# Editing a minibinder against an ABM domain-containing protein

Target, an ABM domain-containing protein: MSEVAVVALIVAKPGAEAKLLEQLEGIVGPTRSEEGALQYDLHRDLQEPRRFIFIERWASEAALAAHARSAHIDAYKRAAADWIESSEIRVASKVA

Starting minibinder: DLVEKIEEELRRIGRFKNTKEIRDTVERVLRENGIKDMKIPNINLLPDEEDDDGLWYMAYVSFQYRDNGKFMFDLAIVKVRVEDPYLQ

Backbone model:
């Protein structure tokens, strides 16, 4: 299985930006320690301060699947549920 | 949980005409489990392998929903066959 790229977009509810950011910052370290985590970088949208962006690279589909089921991601989802307005994940294969 | 039910149903069906059929299936499973407020922002298909019966894809289904007001989101990952992967 080849490397997969991920772009994750998470939008905070109005007024919840700092609370969501704290939660998102909290999963960076644990995620970077996962088997197959090649890149996991958190960004803030330059024009929409409520939108956060993860740019990720995973060594395989299996690595991404394990990440999605990890304890720290599960915990994050429960802890952050009240602060999130929307979420979207795009998965891609590298072309060039 | 809902992601497991979605993955089980998609795997059971196994073959889809296009991503719209995958989307319709995910929405049906969510509705059957009492979810009225849902969104499936995207479905990504990564070609996997090919055999005599066609091409397998790894389907990545990003979905979100509200359950009693609580925001929920997840990623279903399942290997399926898709006849027309570019028809949305």
């Amino acid at each position: 299985m080849s490397e997969v790229a991920v772009v994750a977009l998470i939008v905070a509810k109005p007024g919840a930006e700092a609370k969501l950011l704290e939660q998102l910052e909290g999963i960076v370290g644990p995620t970077r320690s996962e088997e197959g985590a090649l890149q996991y970088d958190l960004h803030r949208d330059l024009q929409e301060p409520r939108r956060f962006i993860f740019i990720e690279r995973w060594a395989s589909e299996a690595a991404l699947a394990a990440h999605a089921r990890s304890a720290h991601i599960d915990a994050y989802k429960r802890a952050a549920a009240d602060w999130i307005e929307s979420s979207e994940i795009r998965v891609a294969s590298k072309v060039a | 949980d809902l992601v497991e039910k979605i993955e089980e149903e998609l795997r059971r069906i196994g073959r889809f005409k296009n991503t719209k059929e995958i989307r319709d299936t995910v929405e049906r499973v969510l509705r059957e489990n009492g979810i009225k407020d849902m969104k499936i922002p995207n479905i990504n298909l990564l070609p996997d392998e090919e055999d005599d019966d066609g091409l397998w894809y790894m389907a990545y289904v990003s979905f979100q929903y509200r359950d009693n007001g609580k925001f929920m989101f997840d990623l279903a990952i399942v290997k399926v066959r898709v006849e027309d992967p570019y028809l949305q």

All structures and binding effects described here were predicted computationally, and none was measured.

## 1. S62F

S62, on the binder's second strand, hydrogen-bonded to the backbone of target I89. Replacing it with phenylalanine was predicted to be beneficial, and this mutant became the parent. The ring lay against target I89 and V91, suggesting that covering this hydrophobic stretch of strand was worth more than the hydrogen bond. Binder R66 and F71 also gained hydrogen bonds to the backbone of target E85 and A81, respectively.

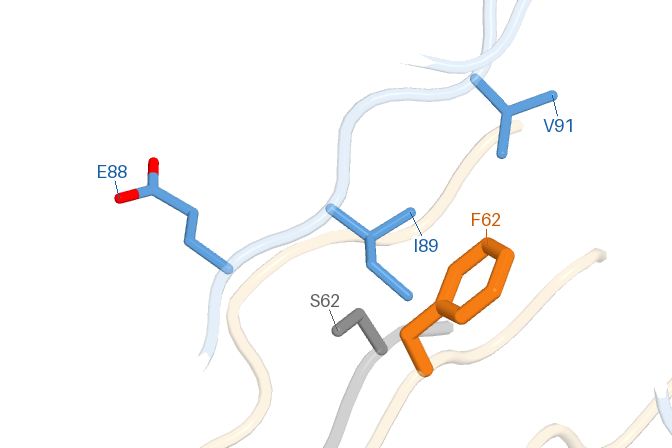
S62F beside target E88, I89 and V91, with the old side chain gray, the new one orange and target residues blue. Dashes in these pictures mark polar contacts in a single prediction; the text goes by what most predictions agree on, which may be fewer bonds.

## 2. P41Y and A76E

Binder loop residue P41 grazed target E88 and R90, while A76, on the third strand, only brushed target R69. The predicted effect of the pair was strongly negative, and the parent was kept. The mutant could not be placed reliably on the target, so contacts offered no explanation and neither edit could be singled out.

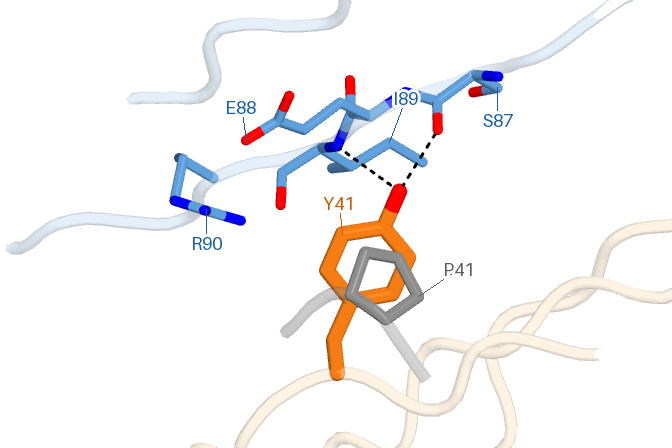
P41Y with target S87, E88, I89 and R90.

## 3. V3A

V3, in the binder's first helix, made marginal contact with target R69. Trimming it to alanine was predicted to be neutral, and valine stayed. Alanine touched R69 just as lightly, as might be expected of a peripheral position.

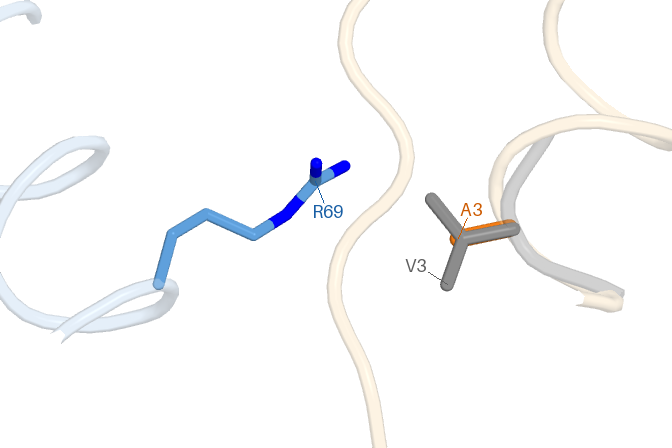
V3A with target R69.

## 4. L46I and F71P

L46, on the binder's first strand, skimmed target V4 and E61. Third-strand F71 rested against target I84, S86 and S87 and shared a backbone hydrogen bond with target A81. Together the edits were predicted to be deleterious and were dropped.

I46 reached target V91 and A92, but P71 touched only A81, without the hydrogen bond, and binder K70 lost its salt bridge to target D82. Proline lacks both an aromatic ring and an amide hydrogen, making it a plausible cause, though it was not tested alone.

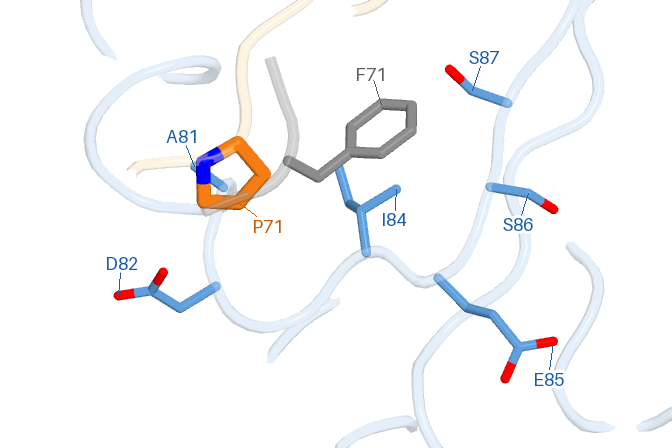
F71P with target A81, D82 and I84 through S87.

## 5. N42D

Binder loop residue N42 lay against target I89 and R90. Aspartate made no appreciable difference to predicted binding and was not retained. It formed a salt bridge with R90 but gave up the I89 contact, and the two changes may have cancelled.

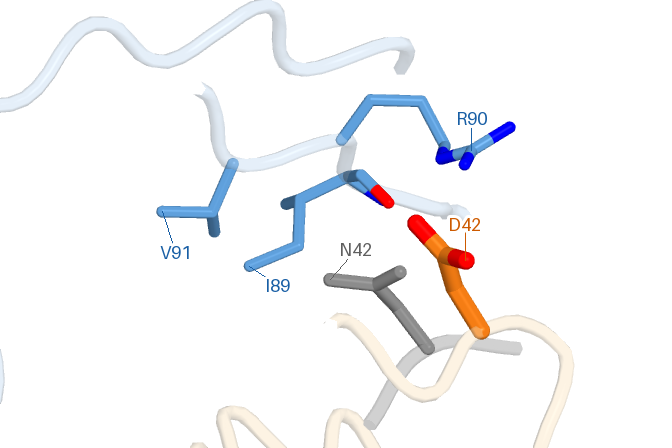
N42D with target I89, R90 and V91.

## 6. R66N

R66, on the binder's second strand, hydrogen-bonded to the backbone of target E85 but sat near another positive charge, target K13. The edit was predicted to be neutral, leaving the parent unchanged. Asparagine made no persistent contact, although binder G69 gained a backbone hydrogen bond to K13. Relief of charge repulsion perhaps offset the lost E85 bond.

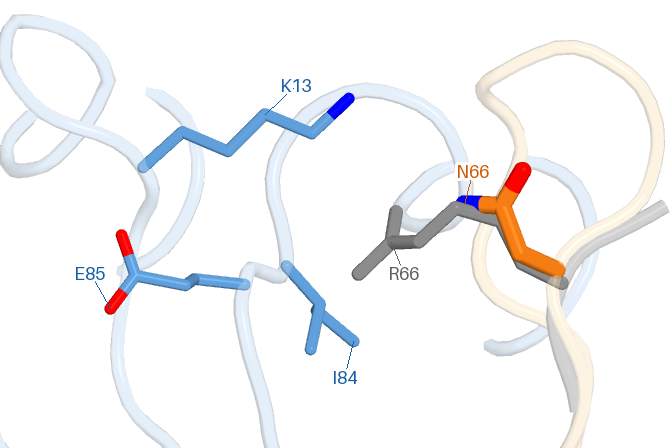
R66N with target K13, I84 and E85.

## 7. F71N and F73Y

On the binder's third strand, F71 covered target I84, S86 and S87 and bonded to the A81 backbone, while F73 leaned on target Y76 and K77. This combination had a negative predicted effect and was set aside.

N71 hydrogen-bonded to the backbone of target I84, and Y73 bonded to target Y76 while touching K77, S87 and I89. These gains probably did not repay the loss of the F71 contacts and of the bond from binder R66 to target E85. Both mutants lacking F71 fared worse, although each carried a second edit.

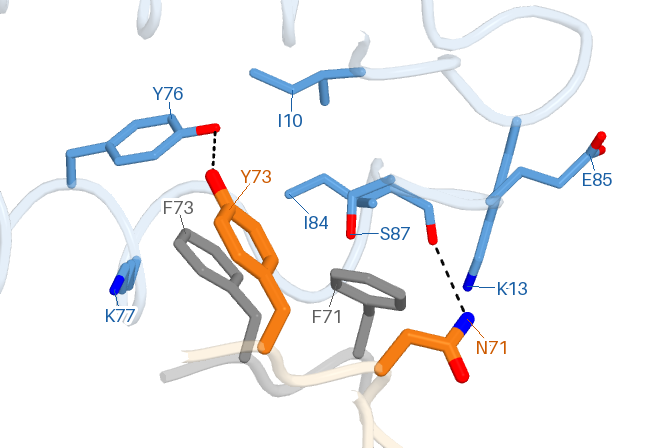
F71N and F73Y with target residues including Y76, K77, I84 and S87.

## 8. P41W and Y60H

Binder P41 had only glancing contact with target E88 and R90, whereas second-strand Y60 sat against helical target residues E61 and L64. The double edit was predicted to be deleterious, so the parent stood.

W41 spread over target S87, E88 and R90, but H60 scarcely reached target E61 and A65. Binder N42, N44 and F62 also lost packing against target R90, V91 and I89, respectively. Tryptophan may have displaced its neighbours, or histidine may have been too small and polar for its patch.

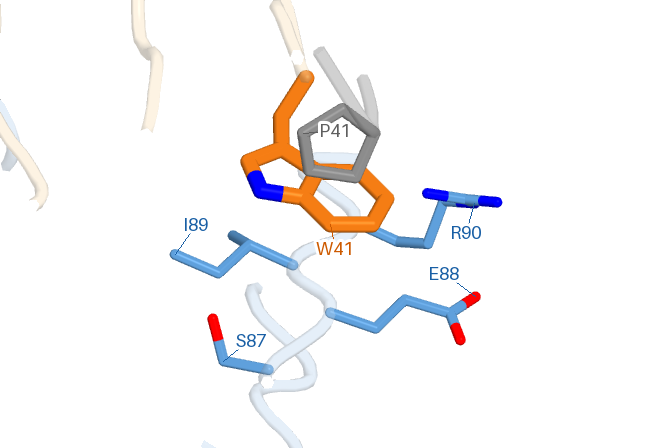
P41W with target S87, E88, I89 and R90.

## 9. E7D

E7, in the binder's first helix, formed a salt bridge with target R69. Shortening it had a negligible predicted effect, and glutamate remained. Aspartate had no lasting contact with the target, implying that this bridge contributed little.

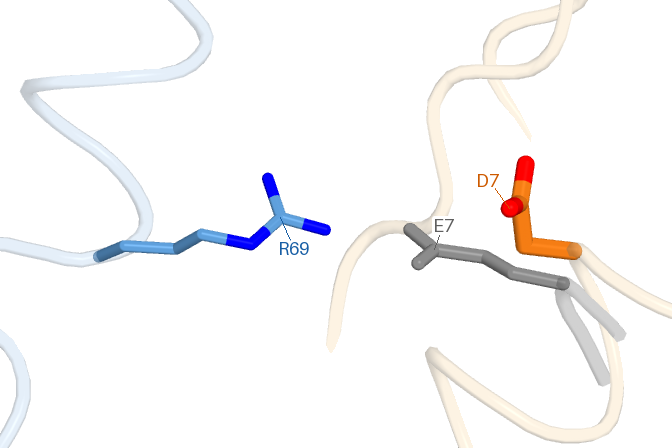
E7D with target R69.

## 10. Y60F

Binder Y60, in contact with target E61 and L64, here lost only its hydroxyl. The predicted effect was positive, and Y60F joined S62F in the parent. F60 kept both contacts and added target V91, while binder I77 reached target L64. A fully nonpolar ring probably suited this hydrophobic meeting of helix and strand better than tyrosine, a reading also consistent with the histidine mutant.

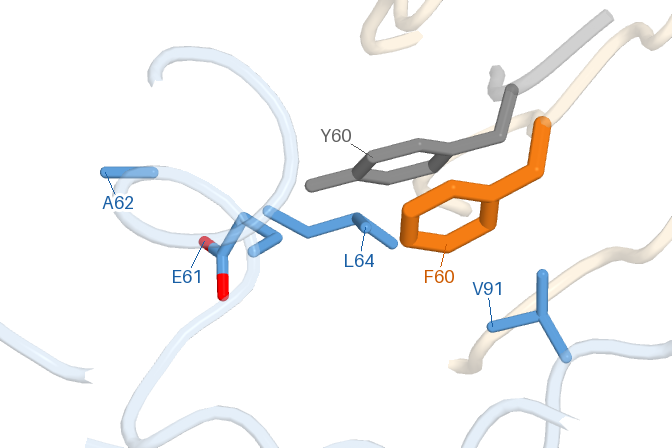
Y60F with target E61, A62, L64 and V91.

## 11. M58R

M58, on the binder's second strand, lay alongside target E61. Arginine was predicted to be deleterious and was not adopted. It preserved that contact and added a salt bridge to E61, yet binder L75 lost target I89 and binder I77 lost target L64. The ion pair and the contacts gained elsewhere apparently could not replace that hydrophobic packing.

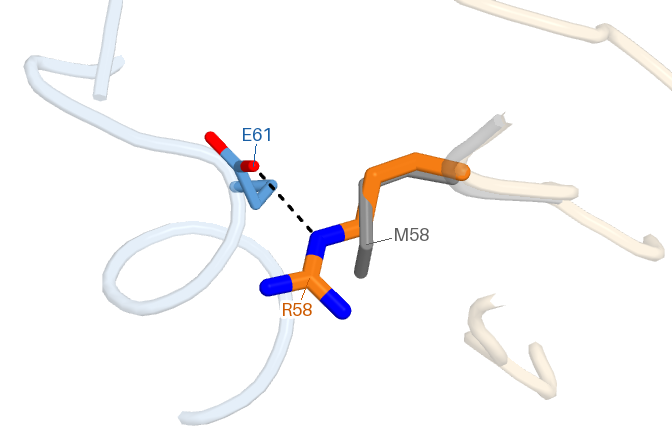
M58R with target E61.

## 12. F62I

In the current parent, binder F62 stretched across target S87, E88 and I89. Isoleucine was predicted to be strongly deleterious, and phenylalanine stayed. No dependable bound arrangement emerged, so there were no contacts to interpret. Hydrophobicity alone seemed insufficient, perhaps because a shorter, β-branched side chain could not cover the strand as a flat ring did.

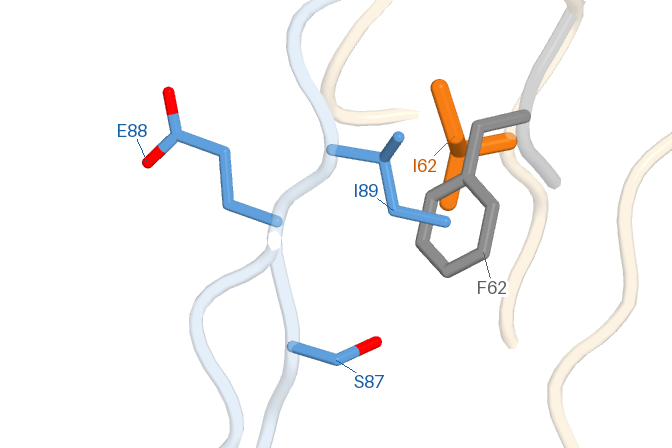
F62I with target S87, E88 and I89.

## 13. F62Y

The same binder ring, lying over target S87, E88 and I89, next received a hydroxyl. This edit was predicted to be neutral and was not carried forward. Tyrosine kept those contacts and hydrogen-bonded to S87, while binder I77 lost touch with target L64. Set beside serine and isoleucine, the result pointed to the aromatic ring as the useful feature.

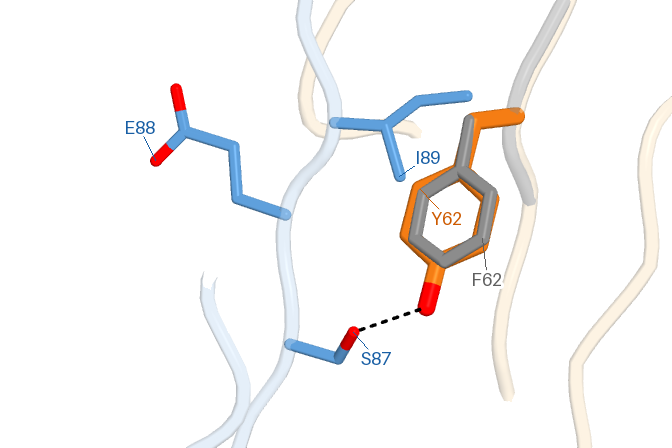
F62Y with target S87, E88 and I89.

## 14. K70Y

K70, on the binder's third strand, touched target A81 and formed a salt bridge with target D82. With tyrosine the predicted effect was negative, so lysine was kept. The ring contacted both residues but could not pair with the charge, and binder R66 lost its bond to the target E85 backbone. Those polar losses likely outweighed the contacts gained elsewhere.

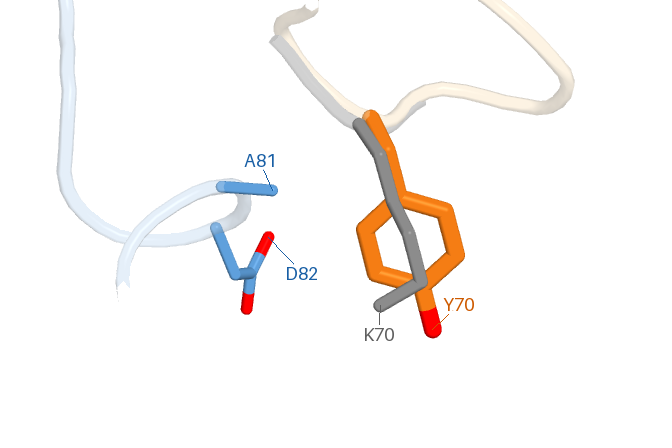
K70Y with target A81 and D82.

## 15. F73S and A76V

Binder F73 rested on target Y76 and K77, while binder A76 had no consistent partner on the target. The pair was predicted to be beneficial, and both edits entered the parent.

S73 made a backbone hydrogen bond to target K77, and V76 still lacked a stable contact. Elsewhere, binder P41 and F71 settled against target E88 and A81, respectively, and binder Q64 bonded to the target S87 backbone. Serine may have allowed closer seating, and valine may have stabilized the binder's strand, but their contributions could not be separated.

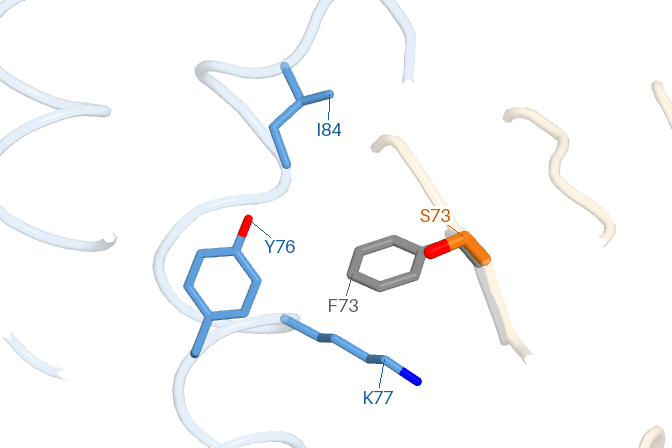
F73S with target Y76, K77 and I84.

## 16. Q64S

Q64, on the binder's second strand, hydrogen-bonded to the backbone of target S87. Serine had a positive predicted effect and was retained. It made no persistent target contact, while binder L75 gained one with target A68. A smaller side chain may have let the sheet settle, though the contacts did not clearly explain the gain.

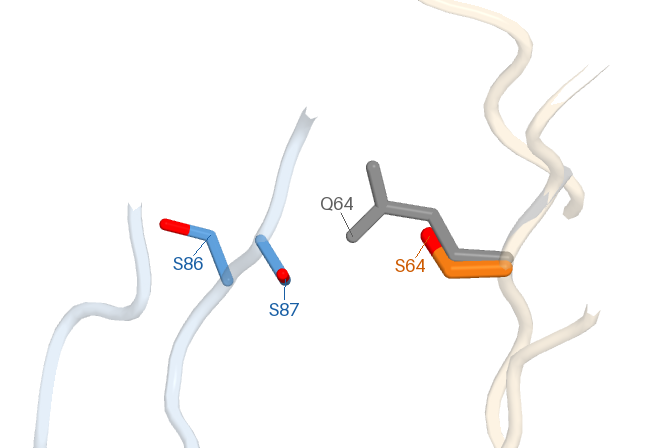
Q64S with target S86 and S87.

## The final design and what the target wants

The best design carried Y60F, S62F, Q64S, F73S and A76V. It was predicted to bind far better than the starting minibinder, with a confidently modelled interface.

Final sequence: DLVEKIEEELRRIGRFKNTKEIRDTVERVLRENGIKDMKIPNINLLPDEEDDDGLWYMAFVFFSYRDNGKFMSDLVIVKVRVEDPYLQ

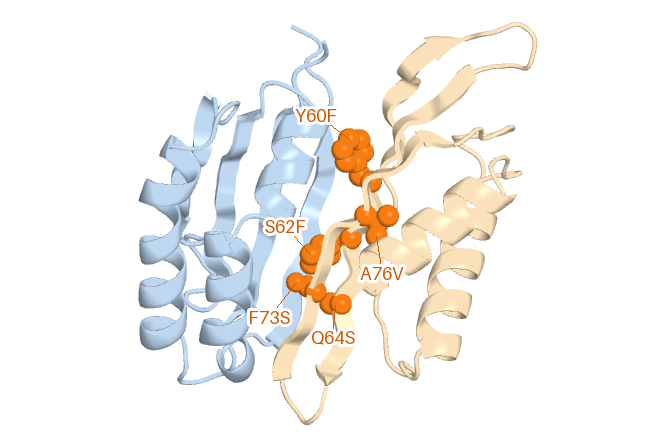
The final complex, with the target pale blue, the binder pale orange and side chains that differ from the start as orange spheres.

The predictions favored a binder that covered the target's S87–V91 strand and the neighbouring helix with nonpolar side chains. That meant phenylalanine at binder position 60 and phenylalanine or tyrosine at 62, supported by binder L75 and I77 around target L64. Binder N42 and N44 supplied hydrogen bonds to the backbone of target I89 and V91.

Near target A81–I84, the predictions favored keeping binder F71 and the positive charge of binder K70 opposite target D82. They also favored a small serine at binder position 64, and serine at 73 together with valine at 76. Edits at binder positions 3, 7 and 66 made little predicted difference.

The predictions argued against isoleucine at binder position 62, arginine at 58 and tyrosine at 70. Bulky aromatics at 41, histidine at 60, glutamate at 76 and removal of F71 also looked unfavorable, although these were seen only in paired edits. New salt bridges or hydrogen bonds were generally not enough to improve predicted binding when hydrophobic contacts were lost in exchange.